User: The target is pimeloyl-[acyl-carrier protein] methyl ester esterase from Xanthomonas oryzae pv. oryzae.

Target sequence: MHIDVIGHGPALVLLHGWALHGGVFAPLVERLAPHYQLHLVDLPGHGFSRDDSTPLALPYVVAEIAAATPPAVWLGWSLGGLFALHAAATLPQVRGLAMIAATPRFVRGSDWPDAVQRELFVQFGTELSRDYRGTLERFLALDTLGSAHARSELRSLRETLTARGEPAPEALQQGLSLLERTDLRRALPQLARPSLWIAGQRDRLVPAAGMHAAAALSPHAQALTIAGGGHAPFLGHADQVSEALQRFVASVP

Starting minibinder: HIFLKSIYTRKNSKGDTVIIFIFEDDDGKKEAYVVTLNDDDADIEHILGTGDEAELLYYIIKKFN

Computed backbone of the complex, before any changes:
């Protein structure tokens, strides 16, 4: 599993979203690396880990990352939030949790109304086997809709997608299965470590109201919403996101 | 609540990829995002709809051809 280490100081582990890699965090790296040691993970089948055929199983993947990293705050963006939350709930070396445009449960339910319909991820999975390249383009575009900086964010995501080779189709299918089927809400009431939940106001994949509902399930959670932010607020609103992260990490024992 | 209802992909007269995202709220009101991609850039336009999906698509296909 490929991990880039940049900077010095307290450690942060950063976990990317579907189809991307650790390079997506470049605007945060620029702002955080002067103060923190950043561990930028390329998940199995993604980026420079694209030839790593390890299944995207939450317990195994978080255990492998933890074995290769010091005690740290873990940050998860979108899909990466499922790994970060699972690690925070199960591994003592996770000192705190940051969730950026991420949720314990991506799909809507009767008790979880502020989420997307399950069919979204099912349809992406079906189209992926038929039109690999077109499906990636549609997903990246979807990530930017509603954002005040949608055009520049989409350009950054498209550049990032192509920078480290194509992600493995099997890993992409496994990622969509995680987004469709995972529900980690039961871990939140018992989460002993502090958490920060950063929502995009205009996020069309992970509604801000859903992220605030998730934070409300945890006793040590703080939540904020980035005005004009979409699904990648660390791209178009990097100053606000990095400032919130720095304040949060400074407060973690 | 607003939901993604449909995604359509086509080529315009210049050969650019055009992706059409149709969203619908709980009241059935529709809006669209139209993303035009070329090799190095993207344009995104938000369109508020007042008809059924077919009427909205007909407008978009004509406008972004």
């Amino acid at each position: 599993m490929h991990i880039d280490v940049i900077g010095h100081g307290p450690a942060l582990v950063l976990l990317h979203g579907w189809a991307l890699h650790g390079g997506v965090f470049a605007p945060l790296v620029e702002r955080l690396a002067p103060h923190y040691q950043l561990h930028l993970v390329d998940l199995p089948g993604h980026g420079f880990s694209r030839d790593d055929s390890t299944p995207l199983a939450l317990p195994y993947v978080v255990a492998e990352i933890a074995a290769a990293t010091p005690p740290a705050v873990w940050l998860g963006w979108s899909l990466g939030g499922l790994f970060a939350l699972h690690a925070a709930a199960t591994l003592p070396q996770v000192r705190g949790l940051a969730m950026i445009a991420a949720t314990p449960r991506f799909v809507r339910g009767s008790d979880w109304p502020d989420a997307v319909q399950r069919e979204l991820f099912v349809q992406f999975g079906t189209e992926l086997s038929r039109d690999y390249r077109g499906t990636l383009e549609r997903f990246l575009a979807l990530d930017t809709l509603g954002s005040a900086h949608a055009r520049s964010e989409l350009r950054s995501l498209r550049e990032t997608l192509t920078a480290r080779g194509e992600p493995a189709p099997e890993a992409l299918q496994q990622g969509l299965s995680l987004l469709e089927r995972t529900d980690l809400r039961r871990a939140l009431p018992q989460l002993a470590r502090p958490s920060l939940w950063i929502a995009g106001q205009r996020d069309r994949l992970v509604p801000a109201a859903g992220m605030h509902a998730a934070a409300a399930l945890s006793p040590h959670a703080q939540a904020l919403t980035i005005a004009g932010g979409g699904h990648a607020p660390f791209l178009g609103h990097a100053d606000q996101v990095s400032e919130a992260l720095q304040r949060f990490v400074a407060s973690v024992p | 609540h607003i939901f993604l209802k449909s995604i359509y992909t086509r080529k315009n007269s210049k050969g650019d990829t055009v992706i059409i995202f149709i969203f619908e709220d709980d009241d059935g009101k529709k809006e669209a995002y139209v993303v035009t991609l070329n090799d190095d850039d993207a344009d995104i336009e938000h369109i508020l709809g007042t008809g059924d999906e077919a009427e909205l698509l007909y407008y978009i296909i004509k406008k972004f051809n």

How does this 65-residue binder sit?

Reply: It lays its strands across a largely helical surface. Binder Leu4, Phe21, Phe23, Tyr33 and Val35 cover a nonpolar patch formed by target Ala141, Leu142 and Leu145. Around it, binder Thr9 hydrogen-bonds to target Arg138, while Glu31 and Asp41 form salt bridges with target Arg204 and Arg151, respectively. All structures and outcomes here are computed, not measured.

User: Suppose the binder takes Ile2→Leu. Is that an upgrade?

Reply: No, the prediction is more of a wash. On the first strand, Ile2 only grazes target Arg204. Leucine rests against it more fully, but binder His1 loses target Pro113, and Phe21 loses target Arg138. These shifts may offset each other. The starting design remains the incumbent, the best so far.

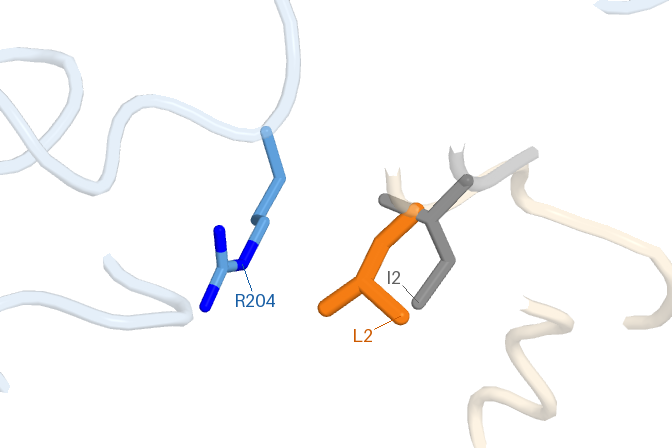
Ile2→Leu beside target Arg204, with the old side chain gray, the new one orange and the target blue. Here and below, any dashes link polar atoms that lie close in one sampled model; only those that persist from model to model count as bonds in the text.

User: Choose a label for Glu31→Gln: beneficial, detrimental or neutral.

Reply: Neutral, as modelled. Removing this third-strand charge ends the salt bridge to target Arg204, and glutamine finds no lasting partner. The bridge apparently adds little, perhaps because water competes for both charges. The incumbent keeps Glu31.

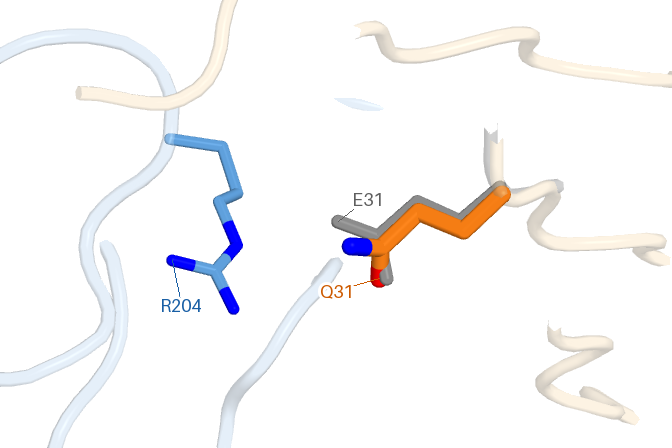
Glu31→Gln beside target Arg204.

User: True or false: His1→Gly changes binding very little.

Reply: True, in the prediction. The binder's terminal histidine touches and hydrogen-bonds to target Pro113 and Asp114, whereas glycine holds neither. Contacts at a flexible chain end may be worth little. His1 stays.

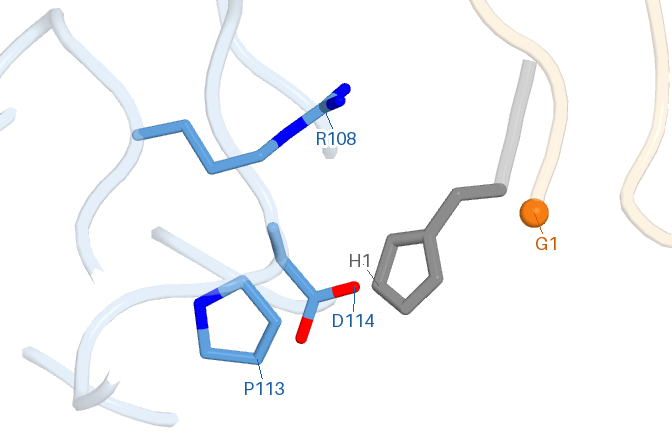
His1→Gly with target Arg108, Pro113 and Asp114.

User: Could Ile7→Tyr cost the binder some grip?

Reply: Yes, the predicted grip loosens. Ile7, on the first strand, nestles against target Phe124 and Arg138. Tyrosine keeps both, reaches target Gln123 and hydrogen-bonds to target Glu127, while binder His1 loses its bond to target Pro113. The contacts don't readily explain the decline, though the larger ring may fit less comfortably. Ile7 stays.

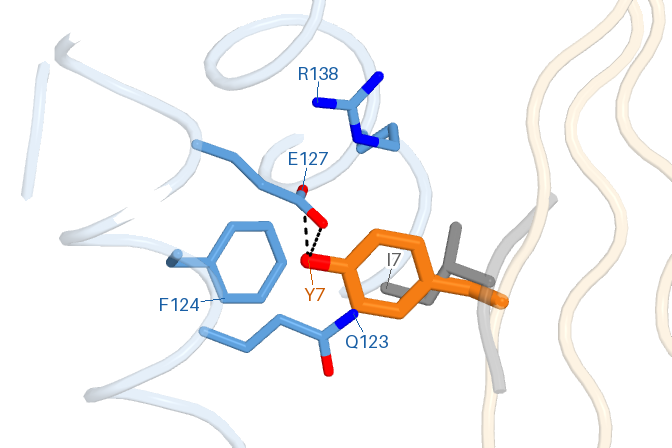
Ile7→Tyr among target Gln123, Phe124, Glu127 and Arg138.

User: Following Asn38→Met, how does the design compare with the incumbent?

Reply: It is predicted to bind better. Either residue in this binder loop hydrogen-bonds to target Arg158 through its backbone, and binder Phe21 loses touch with target Arg138, so the contacts leave the gain unexplained. The Met38 design becomes the incumbent.

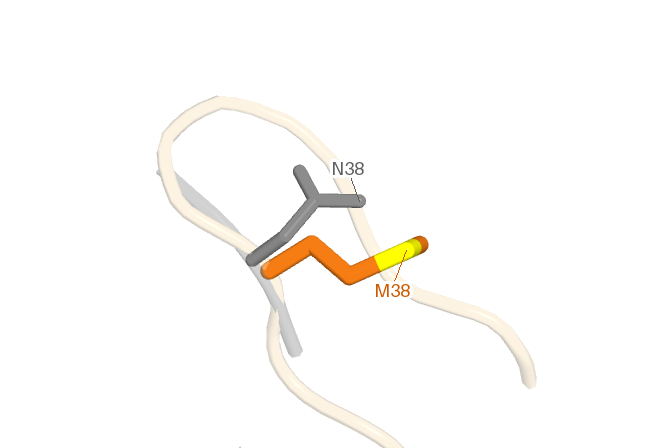
Asn38→Met, with no target residue near enough to draw.

User: Do Tyr33→Asp and Met38→Asn together make a better or a worse binder?

Reply: A worse one, as computed. On the third strand, Tyr33 lies against target Leu145 and Gly146 and hydrogen-bonds to target Arg204. Aspartate keeps Leu145 and forms a salt bridge with Arg204, but gives up Gly146. Binder Asn38 now only brushes target Arg158. Losing the ring may hurt, but this design also reverses a favorable mutation, so the blame cannot go to Asp33 alone. Neither change is kept.

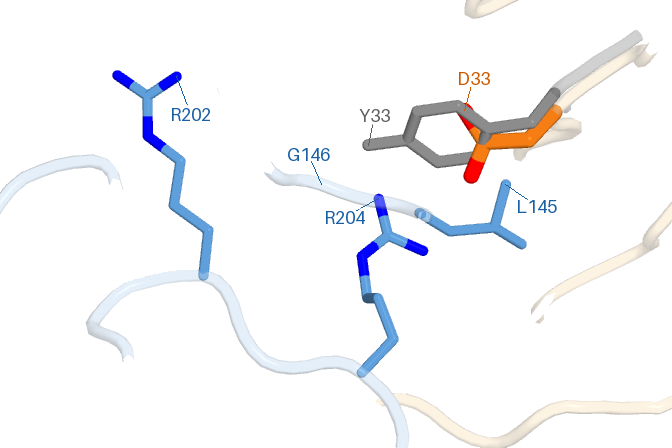
Tyr33→Asp with target Leu145, Gly146, Arg202 and Arg204.

User: Would swapping in His1→Glu be an upgrade?

Reply: No, a predicted downgrade. Histidine's hydrogen bonds to target Pro113 and Asp114 give way to a negative charge close to that aspartate. Since glycine loses the same bonds without evident cost, repulsion is the likelier cause. The incumbent stands.

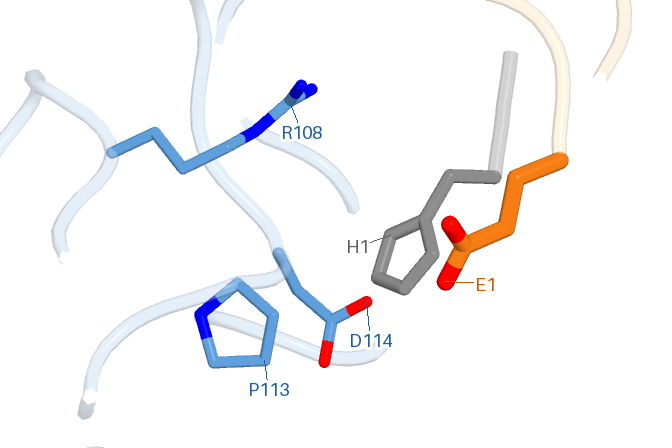
His1→Glu with target Arg108, Pro113 and Asp114.

User: Is His1→Tyr with Ile19→Trp beneficial, detrimental or neutral?

Reply: Strongly detrimental, by prediction. Tyr1 merely skims target Pro113 and Asp114, without histidine's hydrogen bonds. On the second strand, Ile19 touches target Arg138, and tryptophan spreads onto target Glu137 and Ala141 too. Binder Thr9, Leu37 and Val35 lose their respective contacts with those three residues, although binder Asp26 gains a salt bridge to target Arg108. This suggests that tryptophan crowds out its neighbors, but neither mutation is tested alone. Both are dropped.

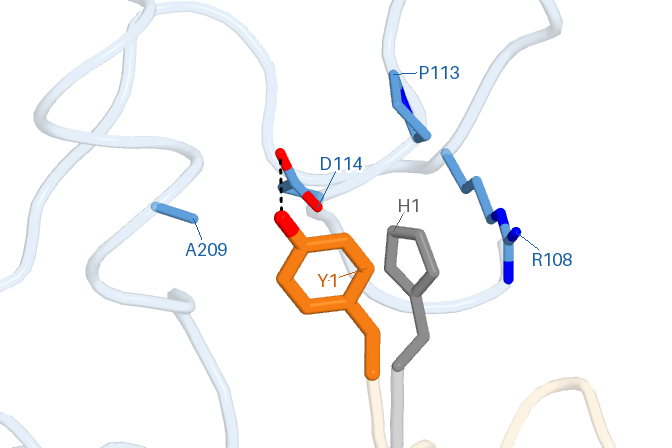
His1→Tyr with target Arg108, Pro113, Asp114 and Ala209.

User: True or false: Lys30→Leu plus Ala42→Leu changes binding very little.

Reply: False; modelled binding improves. On the fourth strand, Ala42 touches target Leu154 and makes a backbone hydrogen bond to target Arg151. Leucine retains both and adds packing against target Arg151 and Arg155, whose long side chains offer nonpolar surface. Position 30, on the third strand, has no persistent target contact either way.

Elsewhere, binder Phe21 regains target Arg138, while Met38 and Asp41 lose backbone bonds to target Arg158, and Asp43 loses a salt bridge to target Arg151. Fuller packing at 42 is a plausible cause, but Leu30 may contribute. Both enter the incumbent.

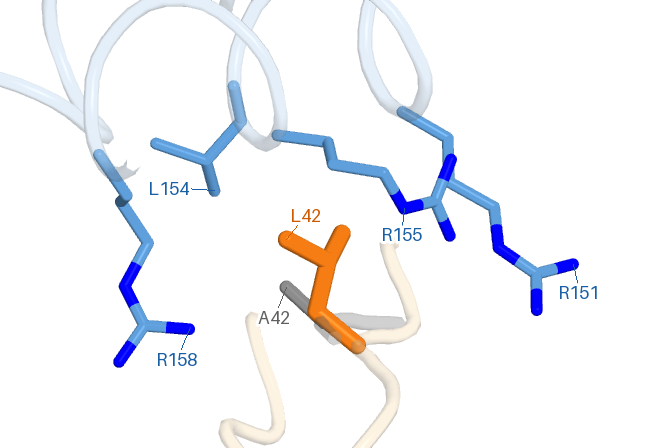
Ala42→Leu among target Arg151, Leu154, Arg155 and Arg158.

User: Could Ser6→His loosen the binder's hold?

Reply: No, the expected hold stays about as before. Neither residue at this first-strand position steadily engages the target, and binder Phe3 slips off target Arg108 at no apparent cost. Ser6 stays.

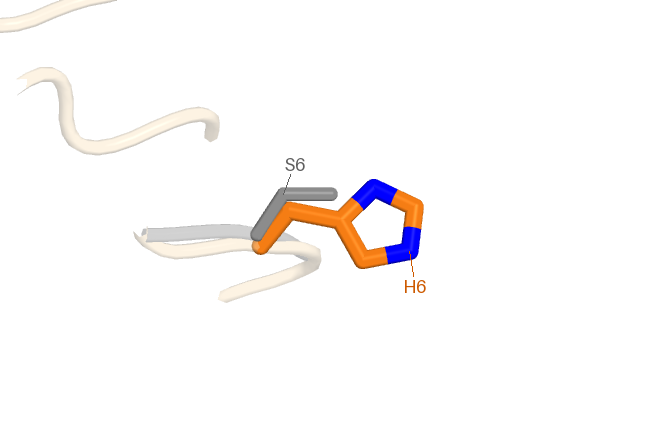
Ser6→His, with no target residue close enough to show.

User: After Phe3→Asp, how does the design compare with the incumbent?

Reply: It binds better in the prediction. On the first strand, Phe3 leans on target Arg108. Aspartate makes a salt bridge there instead and also touches target Gln117, so an opposite charge seems to suit this spot better than a ring. Binder Leu4 gains target Leu120, and His1 gains target Arg108 while losing its bond to target Asp114. Asp3 is carried forward.

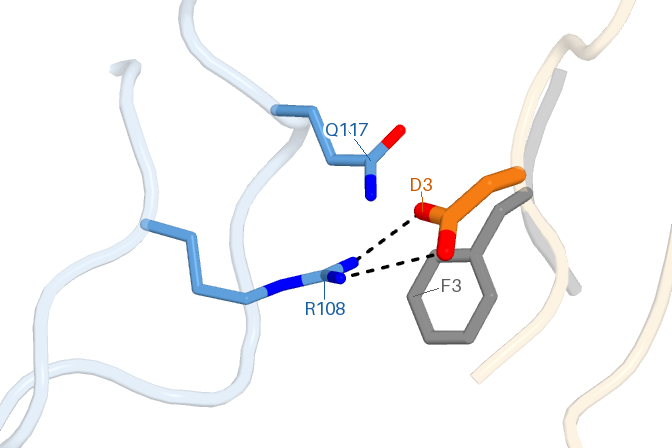
Phe3→Asp with target Arg108 and Gln117.

User: Does Phe23→Tyr give a better or a worse binder?

Reply: Neither; computed binding stays comparable. Both rings sit on the second strand against target Leu145 and Arg204, and the added hydroxyl gains no hydrogen bond to the target. Binder Leu4 loses target Leu142. The incumbent keeps Phe23.

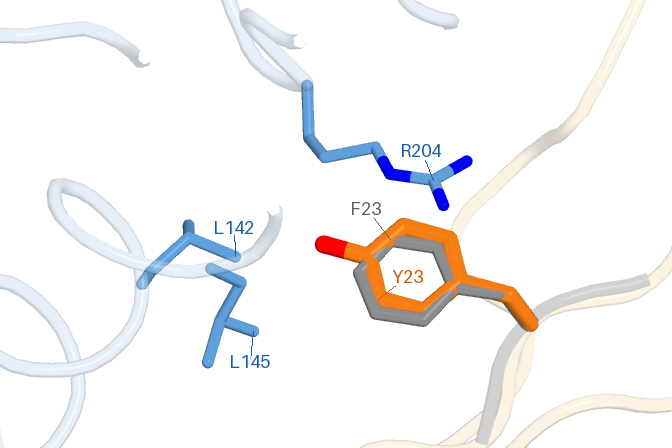
Phe23→Tyr with target Leu142, Leu145 and Arg204.

User: Suppose Thr9→Leu goes in. Is that an upgrade?

Reply: No, it is modelled as a downgrade. Threonine, on the first strand, hydrogen-bonds to target Arg138. Leucine still touches that arginine but has no side-chain oxygen to accept the bond, and packing apparently does not compensate. Thr9 stays.

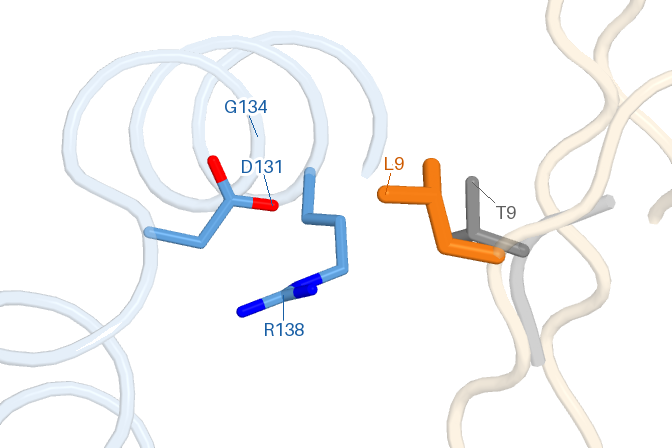
Thr9→Leu with target Asp131, Gly134 and Arg138.

User: Which label fits Tyr33→Ile: beneficial, detrimental or neutral?

Reply: Detrimental, with a large predicted loss. In the incumbent, tyrosine spans target Leu145, Gly146 and Arg204, hydrogen-bonding to the last. Isoleucine reaches only Leu145. Binder Ile19 and Leu37 also lose target Glu137, and Val35 loses target Ala141, suggesting that tyrosine helps seat the wider sheet. Tyr33 stays.

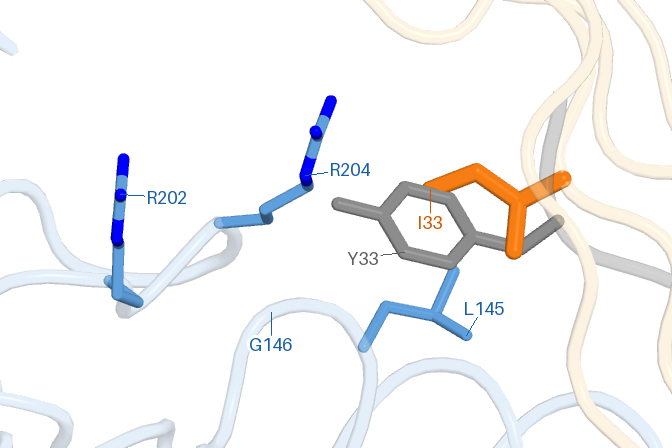
Tyr33→Ile with target Leu145, Gly146, Arg202 and Arg204.

User: True or false: Leu42→Val changes binding very little.

Reply: True, as predicted. Valine still meets target Arg151 and Leu154, though it loses target Arg155 and the backbone bond to Arg151. Binder Ile44 picks up contact with Arg151, possibly compensating. Leu42 stays.

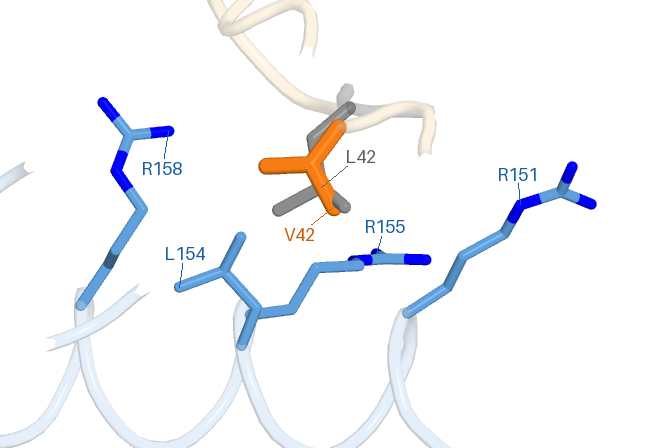
Leu42→Val among target Arg151, Leu154, Arg155 and Arg158.

User: Which design is best overall?

Reply: The one carrying Phe3→Asp, Lys30→Leu, Asn38→Met and Ala42→Leu. It is predicted to bind far better than the start, with a confidently modelled interface.

Final sequence: HIDLKSIYTRKNSKGDTVIIFIFEDDDGKLEAYVVTLMDDDLDIEHILGTGDEAELLYYIIKKFN

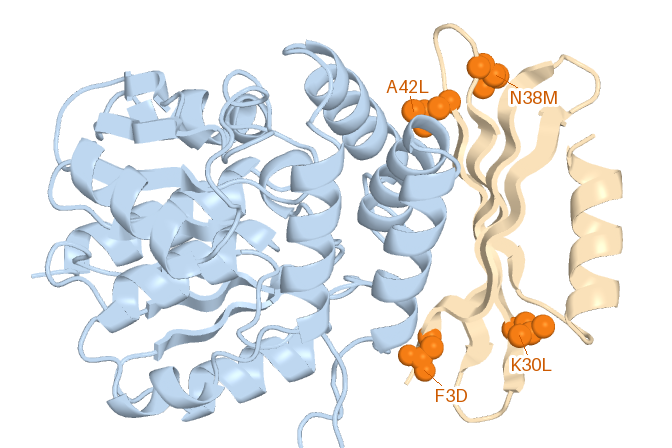
The final complex, with the target pale blue, the binder pale orange and side chains that differ from the start as orange spheres.

User: What does this target want from a binder?

Reply: The predictions favor a nonpolar sheet face bordered by partners for the target's arginines. Binder Phe21, Phe23 and Val35 cover the patch around target Ala141 and Leu145, with either phenylalanine or tyrosine serving at 23. Single mutations support tyrosine at 33, hydrogen-bonding threonine at 9, compact isoleucine at 7 and aspartate at 3, facing target Arg108. Leucine or valine suits 42, beside target Leu154. Met38 is favored for unclear reasons, and Leu30 is supported only alongside Leu42.

The predictions argue against a negative charge at 1, tyrosine at 7, leucine at 9 and especially isoleucine at 33 or the pairing of Tyr1 with Trp19. Binder positions 2, 6 and 31 tolerate the mutations tried.